User: The target is tryptophanase from Mycobacteriaceae: MDDRAESDLAWELADLISPALTDRDRSRFYAAIGSGECYTAIDTALQTMAQQGAPITSELITKLTEWLGAYAHSADAPRLHELLRVIKSAGSAPRA

The starting antibody Fv is: VH: QVQLVQSGAEVKKPGASVKVSCKASGYTFTSFPIHWVRQAPGQGLEWMGRIFTTSGEAKYAPRLQDRVTMTRDTSTSTVYMELSSLRSEDTAVYYCARLLVYNSNNVAVWGQGTTVTVSS VL: DVVMTQSPLSLPVTLGQPASISCKSSQSLRFSFLSDNLNWFQQRPGQSPRRLIYKADIRDSGVPDRFSGSGSGTDFTLKISRVEAEDVGVYYCMQDLQYPATFGQGTRLEIK

The predicted pose of the binder on its target:
């Protein structure tokens, strides 16, 4: 996954979780992405979603799985895989 | 108004099981996980676990993992906590709570508590 | 497990005077660039707990402004600017960053 695709993913996640964030944390998310810290922003978004049970679509799960594949050799990879597993189990159906 | 209403007090013998219910109302049940917290007489609060009401997936405190089961029934907006192999030290008030809310419109909510007494 | 240590455990206070309760965590509660995952609860005698503060310093809805939270990382403080009779009870800090969630031992506030 290239840097632009990672940035697009980070913005998509920030928009998804934004309604559940405080004003302070929302501003910090957007600032992190705007300064180019997209990996950290995605990791942080995953931890937030895993804790809160935020809804997620199958399309977004596919993008996250692809993103995580790009980091398969990271020391973070086992932890990030567990986060995605929890998010999948906690997520609601994409249809309301 | 958001409410969590729990089942009534229980008296059990050691070795038995107890199942406490927690009925939610006033909000979309599947939008928030439910936590269980207990308090032994004169003691502090102990987190027992949390259940996602959407999927029914639960995560339990490691100390209780072998004896606790949390389930939910979306048709009745009710969460259940079952604790097996009861001991005298399980005597406590058991609370359900909606805790993970981060904006001004979603106040944390606790049930009224359910006293479980384990005695021979 | 993250250990949450409160001090003092017993806090007698004169009506109208300030009160301060310390909570220290065994690990940082800073969550990336987000606010610290530290909560304060109040339990009045015979009642269920209620949340006062979340994200270290944000008051929950309906909580009087005499309650304030401060601190970061591992050191947190709950302050009551002017203690009222209704503030009698036990106060708990709680972290919900690391599994399992853990509470402090509680601080019993009473009027002397």
């Amino acid at each position: 996954m290239d840097d632009r695709a990672e940035s697009d993913l980070a913005w998509e996640l920030a928009d998804l979780i934004s309604p559940a964030l405080t004003d302070r944390d929302r501003s910090r998310f957007y600032a992190a992405i705007g300064s180019g810290e997209c990996y950290t922003a995605i990791d942080t978004a995953l931890q937030t979603m895993a804790q809160q049970g935020a809804p997620i679509t199958s399309e977004l799960i596919t993008k996250l799985t692809e993103w995580l594949g790009a980091y398969a050799h990271s020391a973070d990879a086992p932890r990030l895989h567990e986060l995605l597993r929890v998010i999948k189990s906690a997520g609601s159906a994409p249809r309301a | 108004q958001v409410q969590l209403v729990q089942s009534g007090a229980e008296v059990k013998k050691p070795g038995a099981s107890v199942k406490v219910s927690c009925k939610a109302s006033g909000y979309t049940f599947t939008s928030f996980p439910i936590h269980w917290v207990r308090q032994a007489p004169g003691q502090g609060l102990e987190w027992m676990g949390r259940i996602f009401t959407t999927s029914g997936e639960a995560k339990y405190a490691p100390r209780l993992q072998d004896r606790v089961t949390m389930t939910r029934d979306t048709s009745t907006s009710t969460v259940y906590m079952e604790l097996s192999s009861l001991r005298s030290e399980d005597t406590a008030v058991y609370y359900c709570a909606r805790l993970l809310v981060y904006n001004s419109n979603n106040v944390a909510v606790w049930g009224q508590g359910t006293t479980v007494t384990v005695s021979s | 497990d993250v250990v949450m240590t409160q001090s003092p455990l017993s806090l007698p206070v004169t009506l109208g005077q300030p009160a301060s309760i310390s909570c220290k965590s065994s690990q940082s509660l800073r969550f990336s660039f987000l606010s610290d995952n530290l909560n304060w609860f109040q339990q009045r005698p015979g009642q269920s707990p209620r949340r006062l503060i979340y994200k270290a310093d944000i008051r929950d809805s309906g909580v009087p402004d005499r309650f304030s939270g401060s601190g970061s990382g591992t050191d947190f403080t709950l302050k009551i600017s002017r203690v009222e009779a209704e503030d009698v009870g036990v106060y708990y800090c709680m972290q919900d960053l690391q599994y399992p969630a853990t509470f402090g031992q509680g601080t019993r506030l009473e009027i002397k």

Where do they meet?

Model: Mostly along the target's helices. Light-chain CDR-L1 and CDR-L2 cover target residues between T22 and Q47, both CDR3 loops approach target Q51 and Q52, and heavy-chain CDR-H2 reaches target R85 through A90. Numbering is sequential along each chain. All structures and binding outcomes here are computational estimates, not measurements.

User: What does light-chain L34->R do?

Model: L34, in CDR-L1, rests against target D25, F29 and T44. Predicted binding is greatly reduced. The model finds no reliable placement for the variant, perhaps because a long, charged side chain fits poorly beside target F29. The starting design remains the current lead.

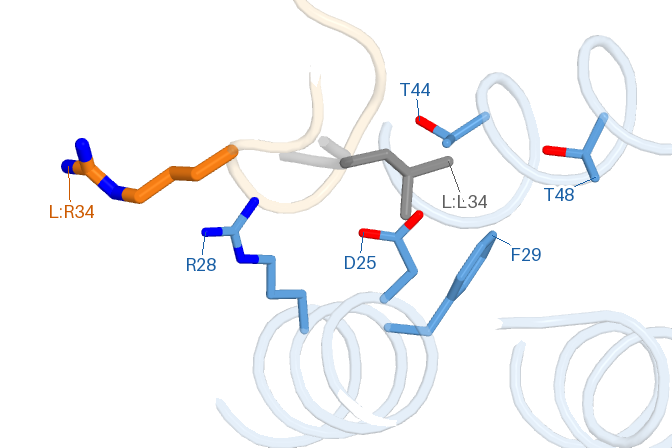
Light-chain L34->R overlaid on the earlier pose, with the old side chain gray, the new one orange, and target D25, F29 and T44 blue. Here and below, any dashes link polar atoms that lie close in one sampled model; the text follows the consensus of the predictions, so the two can differ.

User: And light-chain S32->N?

Model: S32 touches and hydrogen-bonds to target T44. By the model, this variant is more likely to bind, and it becomes the current lead. Asparagine keeps the bond and also reaches target T40, so its extra length probably helps.

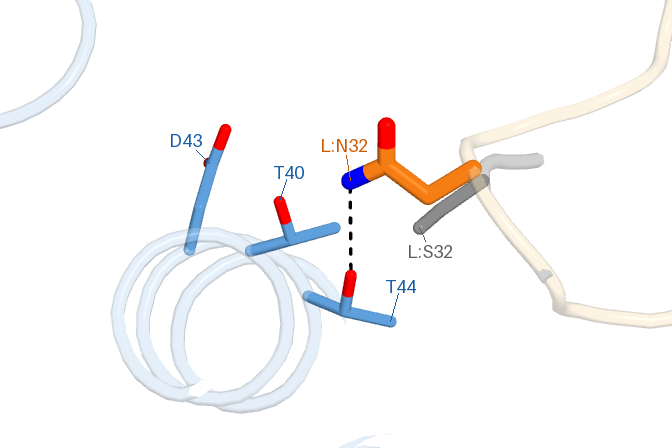
Light-chain S32->N with target T40, D43 and T44.

User: What about heavy-chain I34->L with light-chain F31->L/A101->Y?

Model: F31 lies against target D43, T44 and Q47, while I34 and A101 make no consistent contact. Predicted binding is improved, and all three edits carry forward. Light-chain L31 retains target T44 and Q47, and heavy-chain L34 stays off the interface. In CDR-L3, Y101 and the L97 backbone now hydrogen-bond to target Q51, while heavy-chain P33 meets target Q52. These additions may explain the gain, but no edit is isolated.

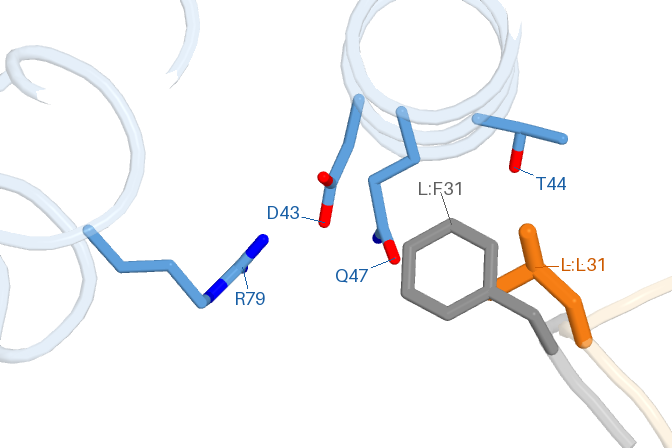
Light-chain F31->L with target D43, T44 and Q47.

User: How does light-chain F33->E fare?

Model: F33 nestles among target R28, F29, A32, T40, A41 and T44, its backbone bonding to R28. The variant is far less likely to bind, by the model. Glutamate only grazes R28, and light-chain L34 and Y101 lose target F29 and Q51, respectively. A carboxylate probably cannot replace the ring in this largely nonpolar pocket, so F33 stays.

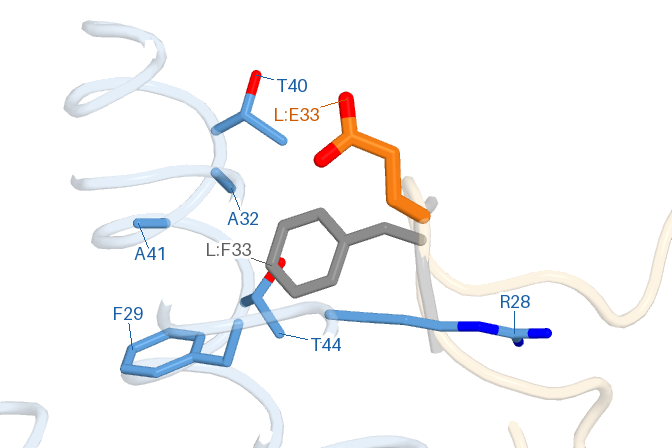
Light-chain F33->E with target R28, F29, A32 and A41.

User: What happens with heavy-chain S31->Q?

Model: S31, in CDR-H1, just brushes target Q52. Predicted binding is essentially unchanged, and the current lead stands. Glutamine finds no lasting partner, and heavy-chain P33 loses target Q52, suggesting that this edge contributes little.

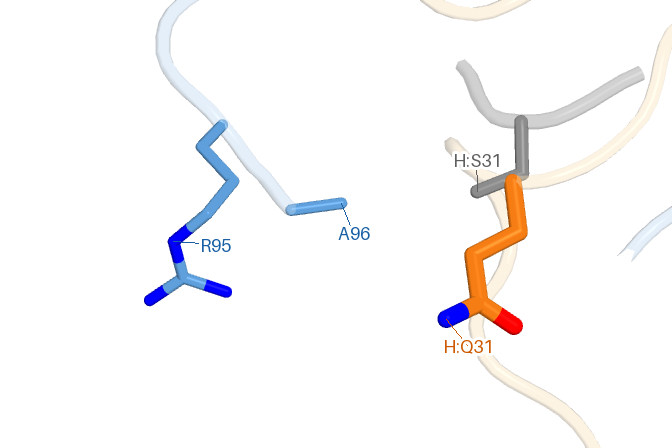
Heavy-chain S31->Q with target R95 and A96.

User: And heavy-chain S31->D with light-chain L34->V?

Model: S31 skims target Q52, and L34 contacts target D25, F29 and T44. Predicted binding is sharply reduced, so neither edit is kept. Valine retains leucine's partners, while aspartate has none. Light-chain S35 gains a bond to target R28, but heavy-chain P33 and light-chain L97 lose target Q52 and Q51. Looser packing or the added charge could matter, though the contacts do not explain so large a drop.

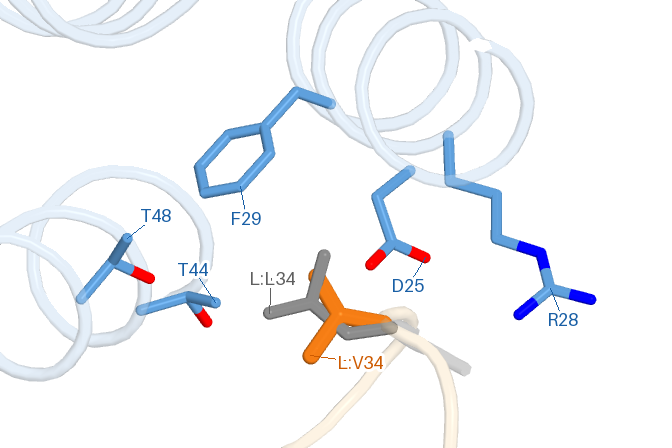
Light-chain L34->V with target D25, F29 and T44.

User: What about heavy-chain L100->N with light-chain L34->R?

Model: L100, in CDR-H3, leans on target Q51, and L34 on target D25, F29 and T44. The model makes this pair much less likely to bind, and it is set aside. N100 makes a backbone hydrogen bond with target Q52. R34 keeps only T44, and light-chain K55 loses its salt bridge to D25. Given its effect alone, arginine is the likely main cause.

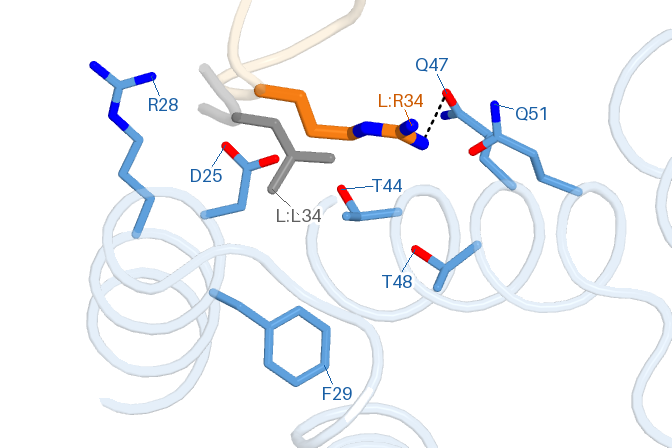
Light-chain L34->R with target D25, F29 and T44.

User: Suppose the step is heavy-chain L34->M with light-chain L31->F?

Model: Heavy-chain L34 is off the interface, and light-chain L31 touches target T44 and Q47. Predicted binding is about the same, so both leucines remain. Phenylalanine has the same partners, methionine has none, and heavy-chain L100 loses target Q51. This suggests that leucine at light-chain 31 is not the main source of the earlier gain.

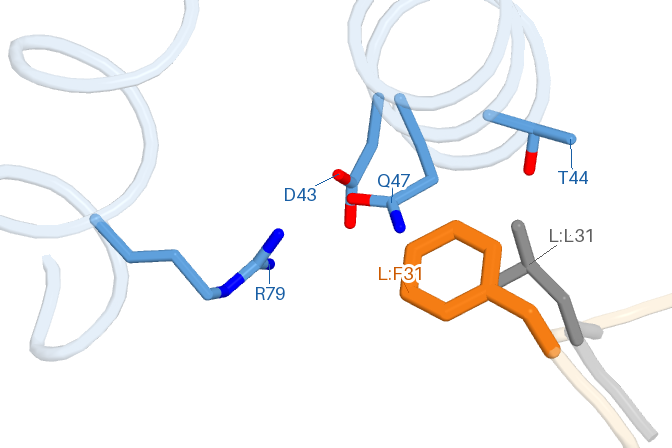
Light-chain L31->F with target T44 and Q47.

User: And heavy-chain S31->E with light-chain S35->Y?

Model: S31 scarcely reaches target Q52, whereas S35 hydrogen-bonds to target R24 and D25. Predicted binding is reduced, and the serines stay. Glutamate finds no partner, and tyrosine lies against D25 without serine's bonds. Backbone bonds from light-chain F33, K55 and L97 also disappear, although light-chain L34 gains one. The ring probably disrupts a close-fitting polar network.

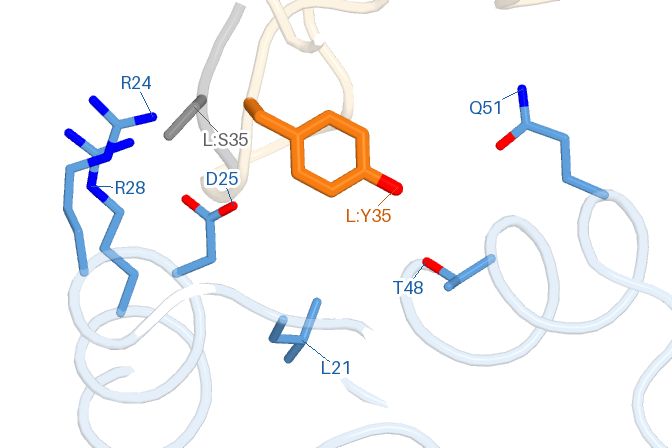
Light-chain S35->Y with target R24, D25 and R28.

User: What does light-chain N32->T/Y99->L do?

Model: N32 touches target T40 and bonds to T44, while Y99, in CDR-L3, grazes target Q51. By the model, binding is about as likely as before, and the current lead stands. L99 has no stable contact. Threonine preserves both of asparagine's interactions, which likely explains the tolerance.

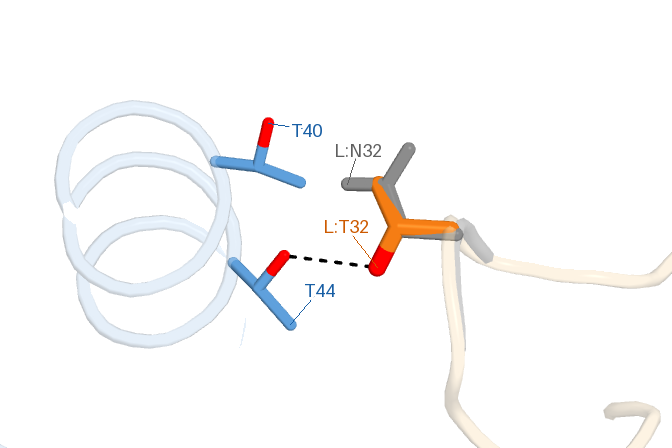
Light-chain N32->T with target T40 and T44.

User: How about heavy-chain F52->L with light-chain L31->R?

Model: F52 spans target G53, V86 and A90, and L31 meets target T44 and Q47. This variant is less likely to bind, by the model, and is dropped. R31 bonds to Q47 but leaves T44. L52 keeps only G53, and heavy-chain T54 and S55 lose their bonds to the target backbone at A90 and S89. The ring may brace CDR-H2, though either edit could be responsible.

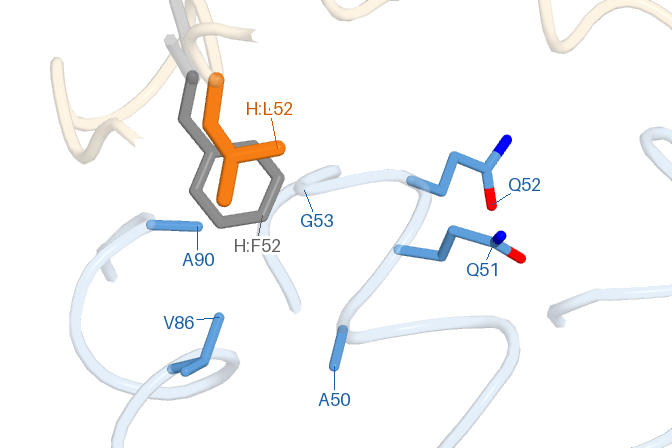
Heavy-chain F52->L with target G53, V86 and A90.

User: And heavy-chain T54->L?

Model: T54 hydrogen-bonds to the backbone of target A90. Predicted binding holds roughly level, so the edit is not adopted. Leucine touches target G91, and heavy-chain S55 settles against A90, plausibly offsetting the lost bond.

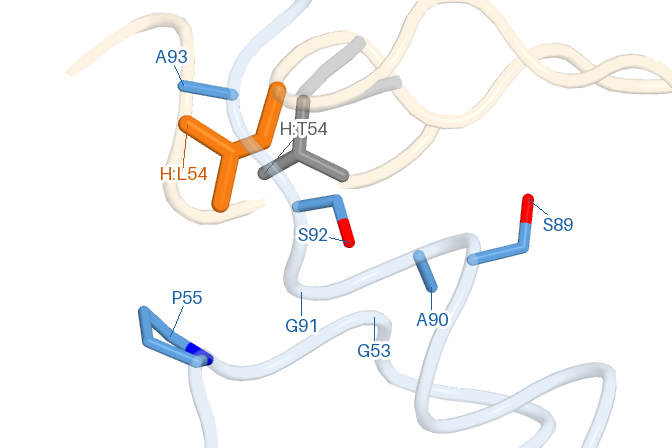
Heavy-chain T54->L with target A90 and G91.

User: What about heavy-chain T54->Y/E57->D with light-chain N32->E?

Model: T54 bonds to target A90, E57 pairs with target R85 and bonds to S89, and N32 engages target T40 and T44. The step reduces predicted binding and is not kept. Tyrosine spreads over target P55, G91, S92 and P94, but D57 loses the salt bridge and hardly reaches S89, while E32 loses the T44 bond. Added packing apparently cannot repay those polar losses.

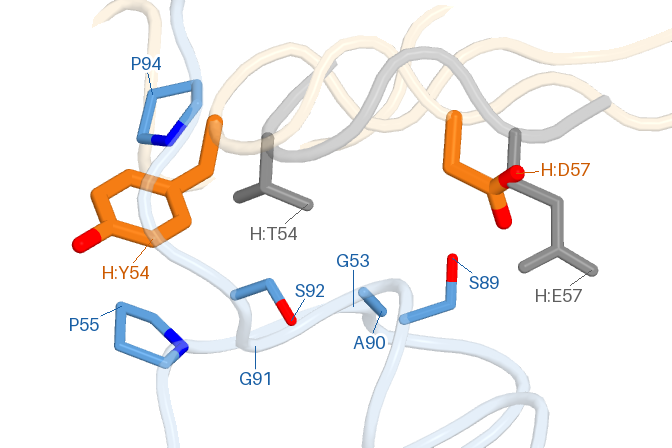
Heavy-chain T54->Y/E57->D with target P55, S89, G91 and P94.

User: And heavy-chain S55->Y/E57->L with light-chain L31->V?

Model: S55 and E57 bond to target S89, E57 also pairs with target R85, and L31 touches target T44 and Q47. Binding is less likely, by the model, so the current lead stays. The antibody shifts, placing Y55 against target A93 and R95, L57 against target A90, and V31 against Q47 alone. Losing the salt bridge and S89 bonds may again contribute.

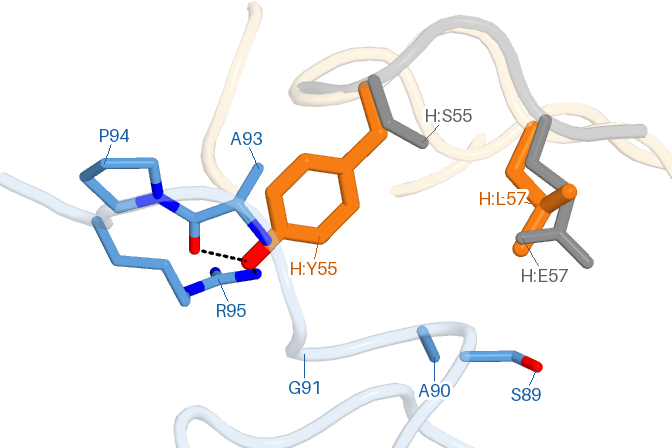
Heavy-chain S55->Y/E57->L, with the old binder overlaid on the new pose, near target A90, A93 and R95.

User: What follows from heavy-chain S31->Q with light-chain D57->W/L97->S?

Model: S31 brushes target Q52, D57 in CDR-L2 forms a salt bridge with target R24, and the L97 backbone bonds to target Q51. Predicted binding is greatly reduced, and nothing carries forward. Tryptophan rests on R24, light-chain S35 and K55 lose their bonds to it, and S97 only skims Q51. Since S31->Q alone is neutral, the light-chain edits are the likely cause, perhaps through the disrupted R24 network.

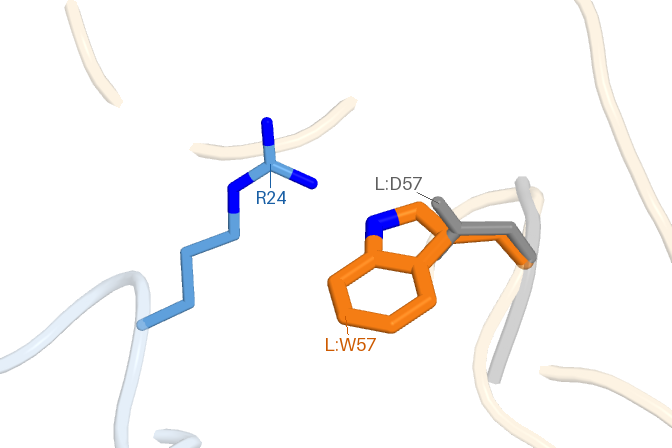
Light-chain D57->W with target R24.

User: How does heavy-chain S55->H/L100->R fare?

Model: S55 bonds to target S89, and L100 contacts target Q51. There is little change in predicted binding, leaving the current lead in place. Histidine trades hydrogen bonds for packing against target S89 and A90, while arginine both touches and bonds to Q51. Gains and losses may cancel.

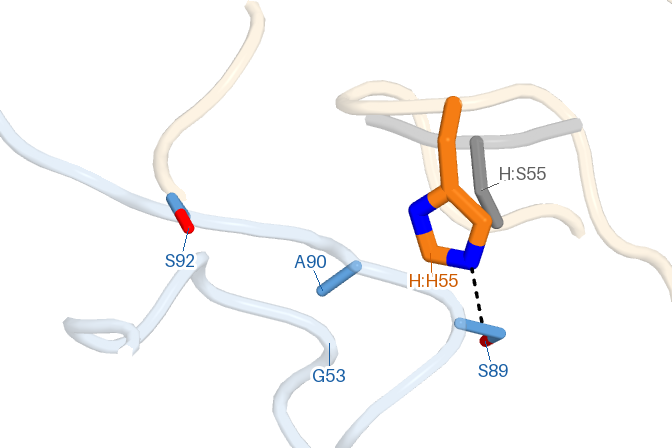
Heavy-chain S55->H with target S89 and A90.

User: And heavy-chain S55->D with light-chain S35->Y?

Model: S55 bonds to target S89, and S35 to target R24 and D25. By the model, the pair is far less likely to bind, so both serines remain. The antibody repositions, with D55 pairing with target R85 and Y35 bonding to target T48 and Q51. These new bonds apparently cannot replace the original ones, though the two edits' effects cannot be separated.

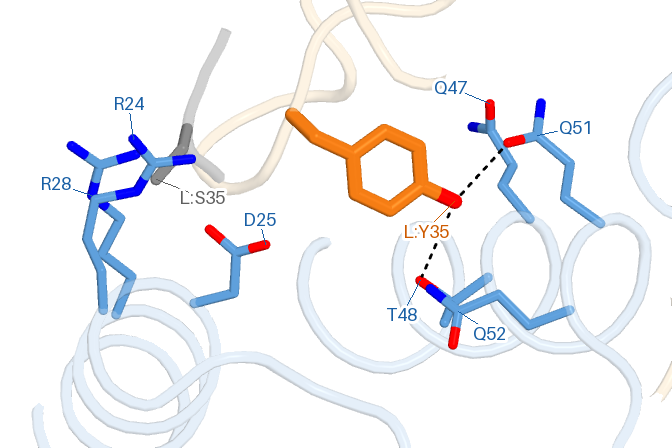
Light-chain S35->Y with target R24, D25, T48 and Q51.

User: What about heavy-chain P33->Q with light-chain I58->Y?

Model: P33, in CDR-H1, touches target Q52, and I58, in CDR-L2, touches target T22. Predicted binding is improved, making this the current lead. Q33 bonds to the backbone of target Q51, while Y58 keeps T22, lies against target R24 and bonds to its backbone. Heavy-chain F52 and T54 gain contacts around target S89, although light-chain L97 loses its Q51 bond. Both new side chains offer hydrogen bonds that the old ones cannot, so either may help.

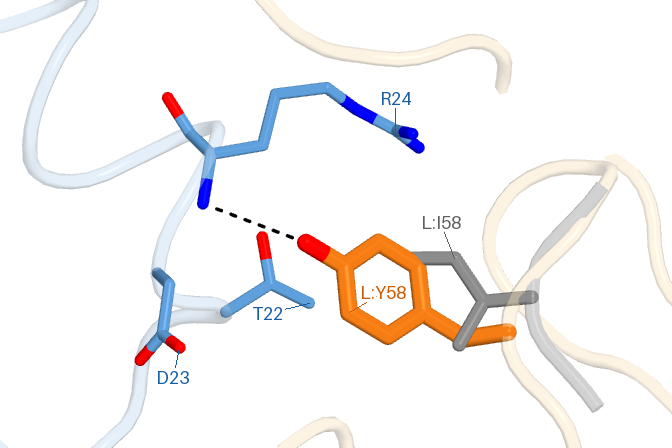
Light-chain I58->Y with target T22, D23 and R24.

User: Which design is best overall?

Model: The current lead, whose sequence is: VH: QVQLVQSGAEVKKPGASVKVSCKASGYTFTSFQLHWVRQAPGQGLEWMGRIFTTSGEAKYAPRLQDRVTMTRDTSTSTVYMELSSLRSEDTAVYYCARLLVYNSNNVAVWGQGTTVTVSS VL: DVVMTQSPLSLPVTLGQPASISCKSSQSLRLNFLSDNLNWFQQRPGQSPRRLIYKADYRDSGVPDRFSGSGSGTDFTLKISRVEAEDVGVYYCMQDLQYPYTFGQGTRLEIK

It carries heavy-chain P33->Q/I34->L and light-chain F31->L/S32->N/I58->Y/A101->Y. Its interface is confidently modelled, and it is predicted to be far more likely to bind than the start.

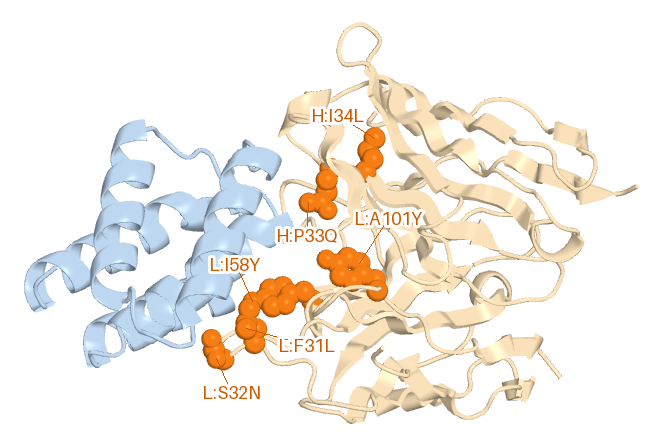
The final complex, with the target pale blue, the binder pale orange and side chains that differ from the start as orange spheres.

User: What does this target want from a binder?

Model: The predictions favor a hydrophobic core of light-chain F33 and L34 against target F29 and T44, with a neutral hydrogen-bonding residue, asparagine or threonine, at light-chain 32. Beside it, they favor a small light-chain S35 and complementary charges, light-chain K55 and D57, facing target D25 and R24. On the heavy chain, they favor aromatic F52 against target V86 and A90, and E57, an acid long enough to reach target R85.

Side chains that add hydrogen bonds while sparing this core also appear favored: light-chain Y58 at target R24, and light-chain Y101 and heavy-chain Q33 at target Q51. Outside light-chain 32 to 34, however, these preferences rest on combined edits or contacts alone. Heavy-chain 54, 55 and 100 tolerate some variation.

The predictions argue against charge at light-chain 33 or 34, a bulky ring at light-chain 35, and trading salt bridges for extra packing.